Scientist: The target is a secreted protein from Streptomycetaceae, possibly just one domain of it: MRRTERTLAVTALTACALIGVATGPAAASGDVLLPHPGPEGLVWVEEWTGDGGVASGGAWEKLPTVLTVACEGGGDVRVTMSQESEVAAFTVDCPAGEAAVGSVTMDPGVVRSGSFVIGVDASADTIRWALTVTQPES

The starting nanobody, numbered sequentially along its chain, is: EVQLVESGGGLVQPGGSLTLSCAASGFTLSGYLNAWYRQAPGKKRELVAYILSNGKTNYMKSVKGRFTISRDNAKNSVYLQMNSLRAEDTAVYYCAAFDFSEPEDYWGQGTLVTVSS

Backbone model:
Amino acid sequence: MRRTERTLAVTALTACALIGVATGPAAASGDVLLPHPGPEGLVWVEEWTGDGGVASGGAWEKLPTVLTVACEGGGDVRVTMSQESEVAAFTVDCPAGEAAVGSVTMDPGVVRSGSFVIGVDASADTIRWALTVTQPES
Amino acid sequence: EVQLVESGGGLVQPGGSLTLSCAASGFTLSGYLNAWYRQAPGKKRELVAYILSNGKTNYMKSVKGRFTISRDNAKNSVYLQMNSLRAEDTAVYYCAAFDFSEPEDYWGQGTLVTVSS
């Protein structure tokens, strides 16, 4: 389904060794910290450095919500998700030599239907990160 | 007809101030998450400040302490007061509103702010 097709597309691109060049779009170069979450993803911040944030709408309270952050560059990022109040917060350690990934899965009802804001507070302005928000259907 | 219209952009010297306005028609702004974004030439559109339906505000670190977002419910408008302006604040500023119930968002056409000597 299109909802998570971005993750599957990354897998399919990896399986598509058509040219023998290991530079496929999703698996290429290591520049991509998180793949596109697919058509049902609510948010994709492909790459940012330092502090940032993103506002989005379209959350539906009957679905679970997965917030995923990847980062690198030495330090950490503190990630928050807010509606009228903070509904999630977590920290991801960001190694200097490789990307790390952290995520939180929120049960249906934790994120109410409507809009939300994700904030990312980086411990250093050199930390590179990516972020997705998805609401997978079972 | 749903519409967001920004105004108040212009040319200003470093250290100066400017107030941007965003007037909504066809819907009630206070029922939405309202945000200001900006896009400098050759850069990605970035979040600057936001105000929640309950009135809580927040700011990107680069503008915190210099910019203030506010909303006037009687005028169905949101504002961005920009003080201590710097050259890096030069951008097209966009007003946005994010719906509670649908993956639909509303954007204005933008207003240009140029900070230059």

All structures and binding outcomes here are predicted rather than measured.

The first trial is L33I/F100E. Binder L33 in CDR1 rests against target S115, F116 and V117, while F100 in CDR3 hydrogen-bonds backbone to backbone with target G114. Does the variant bind less or more avidly than the start?

Colleague: Less avidly, by prediction, so the start remains the incumbent. The binder shifts, I33 keeps the same partners, and binder F98 gains a backbone hydrogen bond to target S115. E100 loses the G114 bond and sits near target E84. Repulsion between these acids is plausible, though neither substitution is isolated.

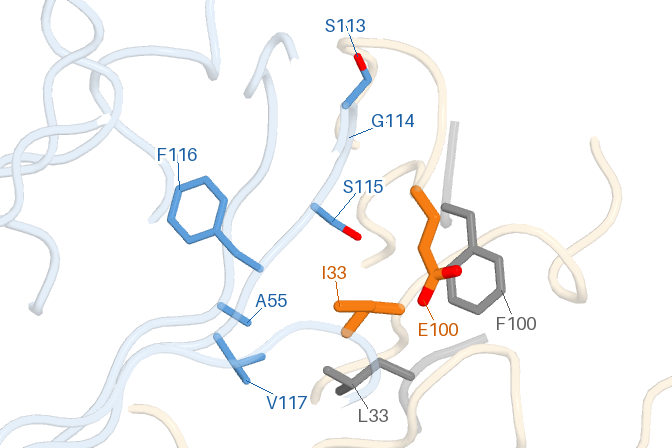
L33I/F100E near target G114 through V117, with old side chains gray, new ones orange and target residues blue. Throughout, dashed lines are the polar contacts of just the one model drawn; the text counts only contacts that most of the models share.

Scientist: Is F100M alone, at that same contact with target G114, harmful or helpful to the complex?

Colleague: Helpful in the model, and it is carried forward. The backbone bond persists, so the contacts don't explain the gain.

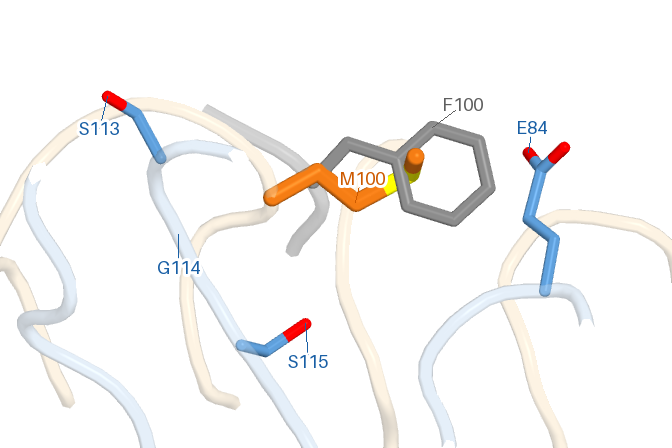
F100M beside target E84, G114 and S115.

Scientist: Binder N54 in CDR2 grazes target E84, and F98 in CDR3 lies against target A55 and S56. What's N54T/F98Y likely to do to binding?

Colleague: Likely diminish it greatly, so the incumbent stays. No reliable binding arrangement emerges. Tyrosine's hydroxyl may be hard to accommodate there, but T54 could also be responsible.

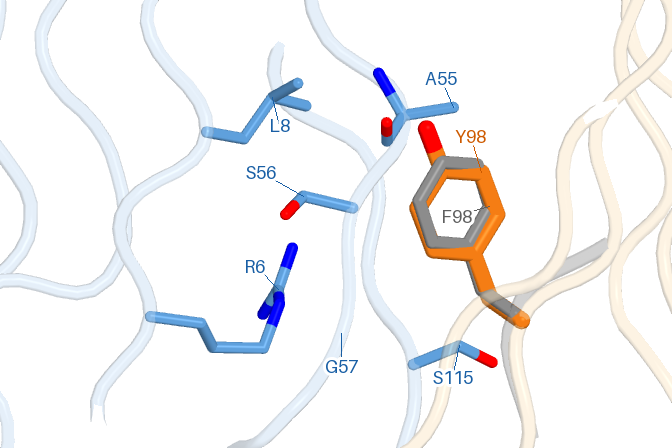
F98Y, with the variant laid onto the earlier design's pose, near target A55, S56 and S115.

Scientist: Binder P103 in CDR3 brushes target R3 and G58. Does P103Q compromise recognition?

Colleague: No, predicted recognition is essentially unaffected, and proline stays. Q103 still brushes R3. Binder K61 gains a salt bridge with target D121, while binder L47 loses its packing against target A55. Position 103 seems peripheral.

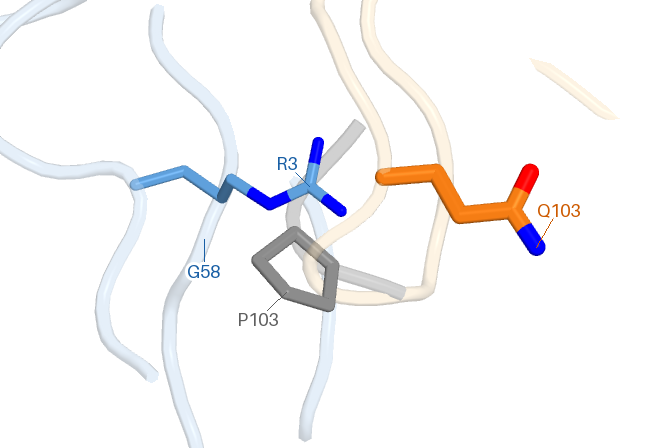
P103Q with target R3 and G58.

Scientist: Binder K56 in CDR2 only just reaches target E84. Does K56N make this a better binder?

Colleague: No, it's predicted to be about the same, so lysine stays. N56 also skims E84, and binder F98 gains a backbone hydrogen bond to target S115. The lysine had no salt bridge to lose, which may explain the tolerance.

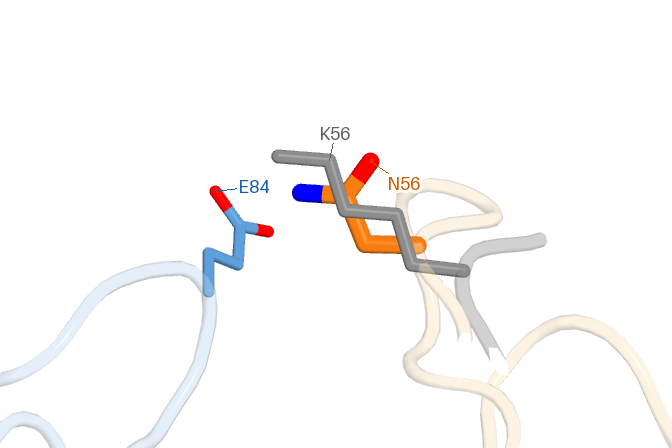
K56N beside target E84.

Scientist: F98H changes the binder ring lying against target A55 and S56. Does it bind less or more avidly than the incumbent?

Colleague: Far less avidly in the prediction, and it is dropped. In a shifted pose, H98 keeps A55, loses S56 and makes a backbone hydrogen bond to target S115. Target A55 also loses its hydrogen bond from binder Y37 and its packing with binder L47. The smaller, more polar ring probably seats poorly on this strand, unsettling those framework contacts.

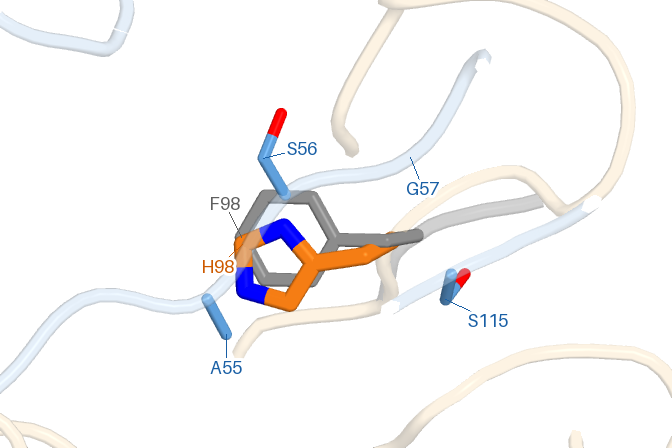
F98H, with the old binder laid onto the new pose, near target A55, S56 and S115.

Scientist: Binder D99 in CDR3 shares a backbone hydrogen bond with target S115. Is D99G harmful or helpful?

Colleague: Helpful, as modelled, and it joins F100M in the incumbent. The binder moves, that bond disappears, and G99 lightly touches target G57, G58, G114 and S115. Binder L47 also loses its packing with target A55. These contacts don't explain the improvement, but glycine may permit a loop shape that other residues resist.

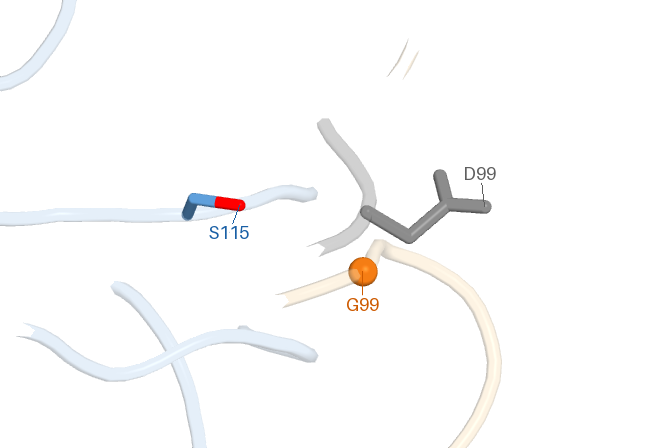
D99G beside target S115.

Scientist: Binder Y50 in CDR2 leans on target V117, and S101 in CDR3 grazes target G58. What's Y50V/S101A likely to do to binding?

Colleague: Likely enhance it, and both substitutions are kept. In the adjusted pose, V50 still meets V117 and A101 settles against target M1. Binder L33 loses its packing with V117, and binder S53 its hydrogen bond to target E84. Compact nonpolar side chains may suit the hydrophobic V117 and M1, though the credit can't be divided.

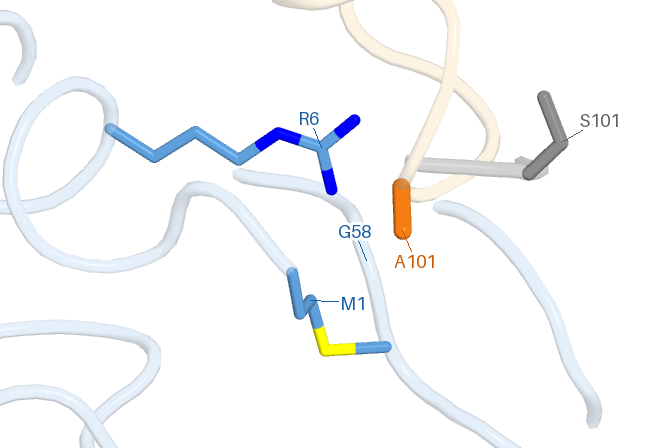
S101A with target M1, R6 and G58.

Scientist: Binder F98 still covers target A55 and S56. Does F98K compromise recognition?

Colleague: Yes, predicted recognition is severely compromised, so phenylalanine stays. K98 merely skims target A55 through G57. As the binder moves, its L52 and N58 settle against target Q83 and V117 respectively, but its K56 loses the incumbent's hydrogen bond to the target E84 backbone. A flexible, charged chain probably cannot replace a flat nonpolar face.

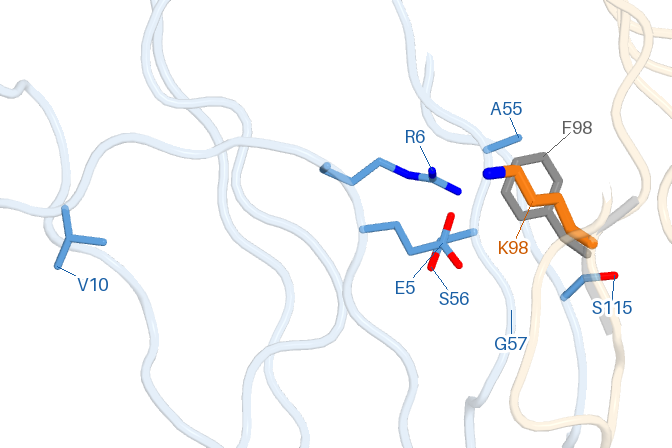
F98K near target A55, S56 and G57.

Scientist: Binder N58 in CDR2 has a glancing contact with target V117. Does N58T make this a better binder?

Colleague: No, it's computed to be much the same and isn't adopted. T58 touches V117 just as lightly, although the pose shifts and binder G99 loses the backbone hydrogen bond it now makes with target G58. Neither side chain at 58 appears to contribute much.

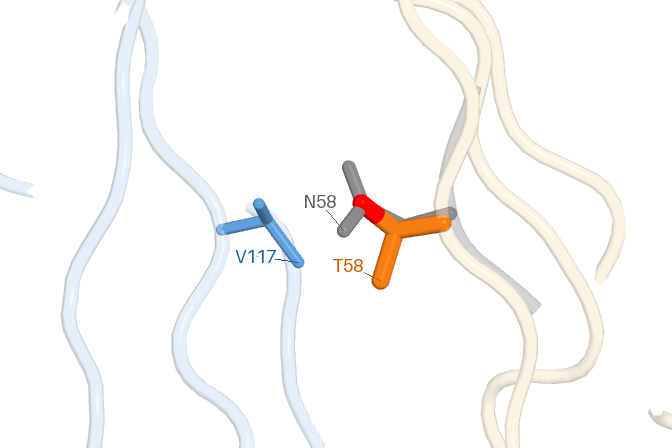
N58T beside target V117.

Scientist: N58G/F98L changes both that light touch on target V117 and the ring over target A55 and S56. Does it bind less or more avidly?

Colleague: Much less avidly, the prediction says, so the incumbent stands. The binder shifts and its G58 has no stable contact. L98 retains A55 and S56 and adds a backbone hydrogen bond to target S115. Hydrophobicity without the ring may be insufficient, but the glycine could also loosen CDR2.

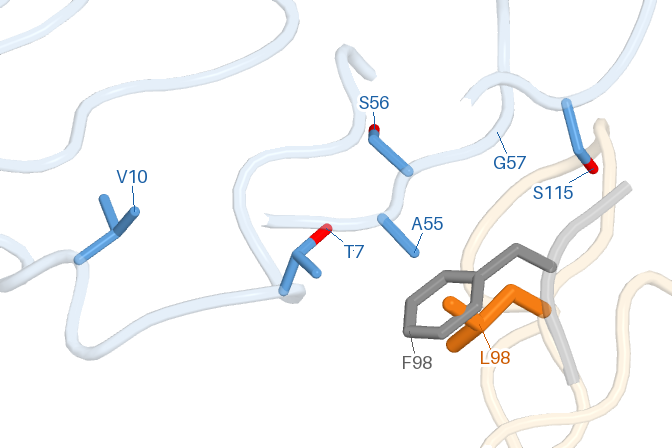
F98L near target A55, S56 and S115.

Scientist: Binder L33 now nestles against target A55, S115 and F116, and binder N54 against target E84. Is L33V/N54L harmful or helpful?

Colleague: Very harmful in the model, and neither is kept. With the pose altered, V33 reaches only S115. L54 stays against E84 and adds a backbone hydrogen bond to it, while binder K56 loses its own bond there. Valine may be too short to span both target strands, though L54 may share the blame.

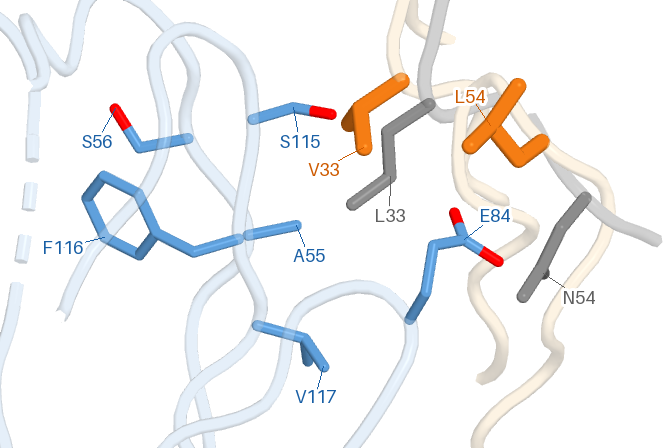
L33V/N54L with target A55, E84, S115 and F116.

Scientist: L33Y/E104M replaces that same leucine along with binder E104 in CDR3, which brushes target R2. What's it likely to do to binding?

Colleague: Likely diminish it sharply, leaving the incumbent in place. Y33 contacts target Q83 and S115 through V117 but loses A55. M104 lies against target R6 and G58, and binder G99 gains a backbone hydrogen bond to S115. The pose shifts, perhaps to accommodate tyrosine's bulk, and removing an acid near target arginines could also be costly.

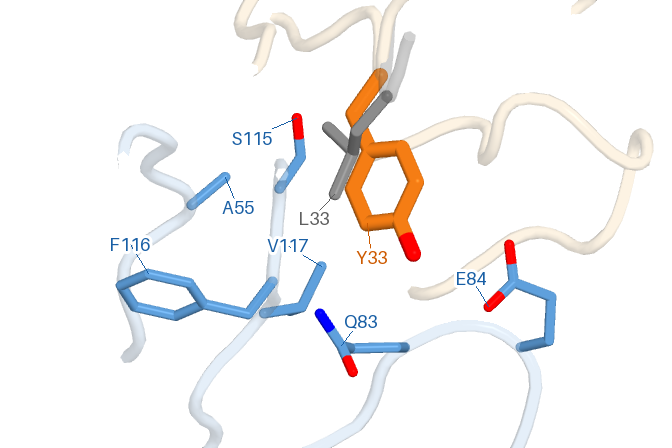
L33Y among target A55, Q83, S115, F116 and V117.

Scientist: Binder V50 rests on target V117, and E104 has that faint contact with target R2. Does V50M/E104Q compromise recognition?

Colleague: Yes, predicted recognition suffers greatly, and both are dropped. The binder can't be placed with confidence, so contacts offer no explanation. Methionine's fit or the lost charge could be responsible.

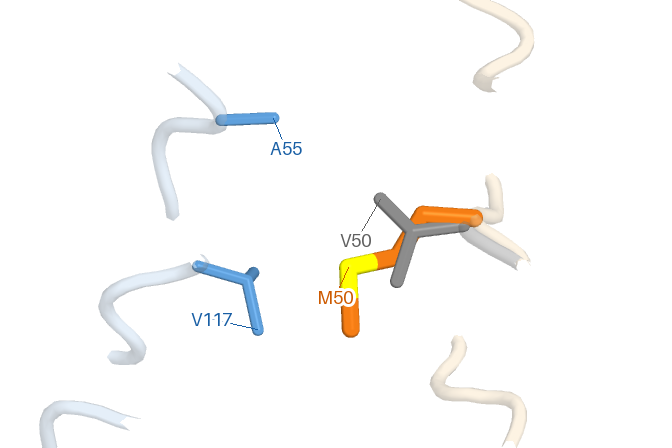
V50M, with the variant laid onto the earlier design's pose, near target A55 and V117.

Scientist: Binder L52 in CDR2 grazes target Q83, and binder G99 has its backbone bond with target G58. Does L52F/G99N make this a better binder?

Colleague: No, a worse one by prediction, so the incumbent holds. In a shifted pose, F52 presses against target Q83, E84 and V117. N99 keeps the G58 bond and adds a backbone bond to target S115. Binder N54 and M100 gain hydrogen bonds to target E84 and G114 respectively. These gains don't explain the decline, but losing glycine's flexibility might.

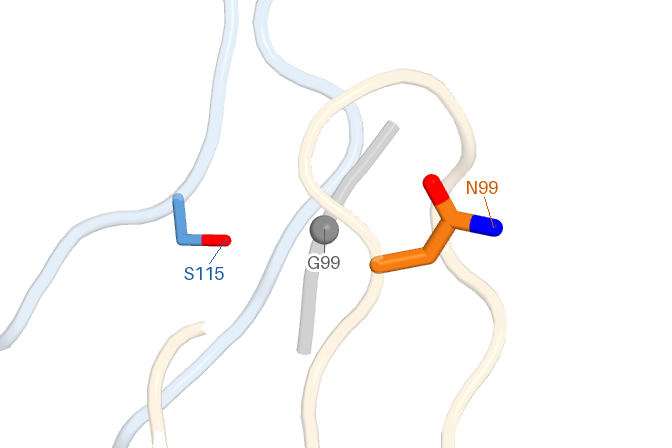
G99N beside target S115.

Scientist: N54R/G99I replaces that glycine and the binder asparagine resting on target E84. Does it bind less or more avidly?

Colleague: Far less avidly, as computed, and it is discarded. The binder moves, bringing its L52 against target Q83. R54 still meets E84 but approaches the similarly positive target R112. I99 loses the backbone bond and only skims target G57 and G58. Repulsion and a stiffer loop are both plausible causes.

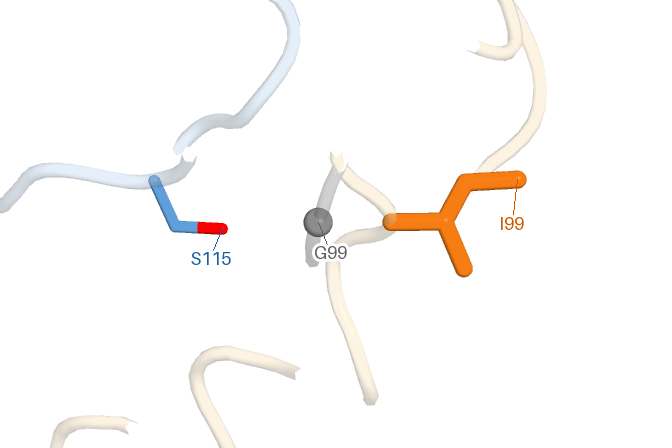
G99I beside target S115.

Scientist: Binder D105 in CDR3 has no consistent target contact. Is D105Y harmful or helpful?

Colleague: Neither; it's predicted to be roughly neutral, and aspartate stays. Y105 lies against target G57 and hydrogen-bonds to the backbones of target G57 and G58. The pose shifts and binder G99 loses its G58 bond, so gain and loss may cancel.

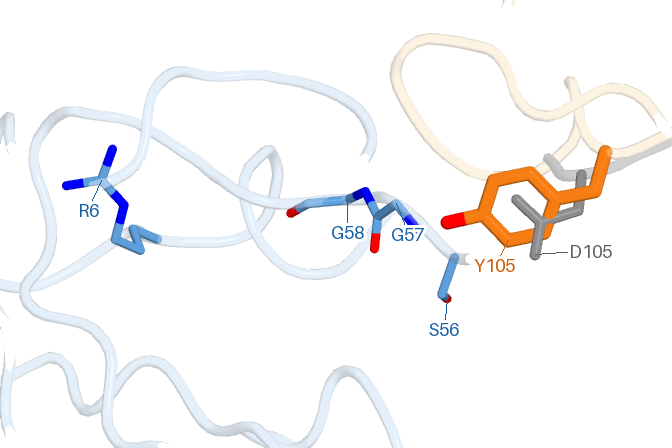
D105Y near target S56, G57 and G58.

Scientist: Binder A35 in CDR1 lightly touches target A55. What's A35F likely to do to binding?

Colleague: Likely diminish it drastically, so alanine stays. No dependable complex is predicted. There is probably no room for a ring so close to the target strand.

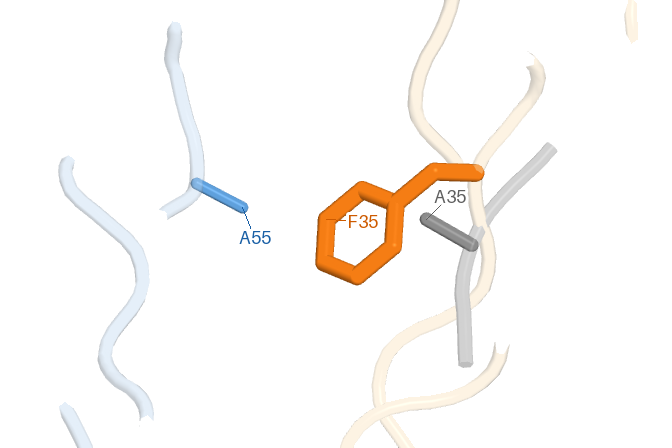
A35F beside target A55.

Scientist: Which design is best overall?

Colleague: The one carrying Y50V/D99G/F100M/S101A. It is predicted to bind far better than the start, with a confidently modelled interface: EVQLVESGGGLVQPGGSLTLSCAASGFTLSGYLNAWYRQAPGKKRELVAVILSNGKTNYMKSVKGRFTISRDNAKNSVYLQMNSLRAEDTAVYYCAAFGMAEPEDYWGQGTLVTVSS

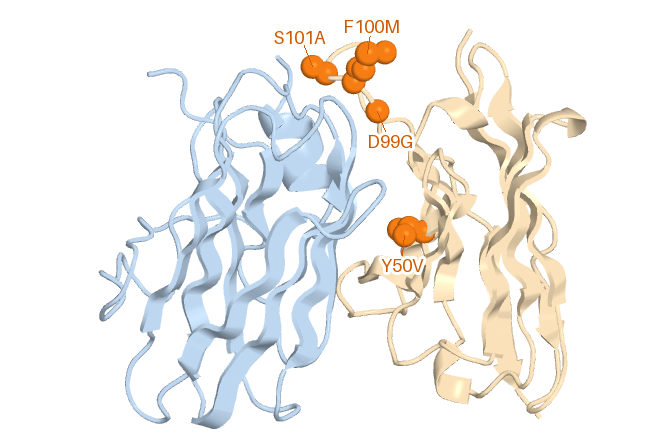
The whole final complex, with the target pale blue, the binder pale orange and side chains that differ from the start as orange spheres.

Scientist: What does this target want from a binder?

Colleague: The predictions favor well-fitted nonpolar side chains against the target strands around A55 and S115 through V117. Phenylalanine at binder 98 is the clearest case, since histidine and lysine each fare far worse on their own. Position 35 seems to need something small, like alanine. Leucine at 33, valine at 50 and alanine at 101, facing target M1, are favored too, though only paired substitutions support them. In CDR3, the predictions prefer glycine at 99 and methionine at 100.

The modelled interface also rests on framework residues that no trial varies. Binder Y37 and K44 hydrogen-bond to the backbones of target A55 and E47 respectively, and K44 and E46 lie against target W48. Binder L47 and M60 cover target G52 through V54, and binder K61 forms a salt bridge with target D51. In CDR2, the polar N54 and K56 engage target E84.

The predictions argue against bulk at binder 35 and, more tentatively, against an acid at 100 near target E84, arginine at 54 near target R112, or removing the acid at 104. They favor overall fit above extra contacts, since several variants gain hydrogen bonds or packing and still fare worse.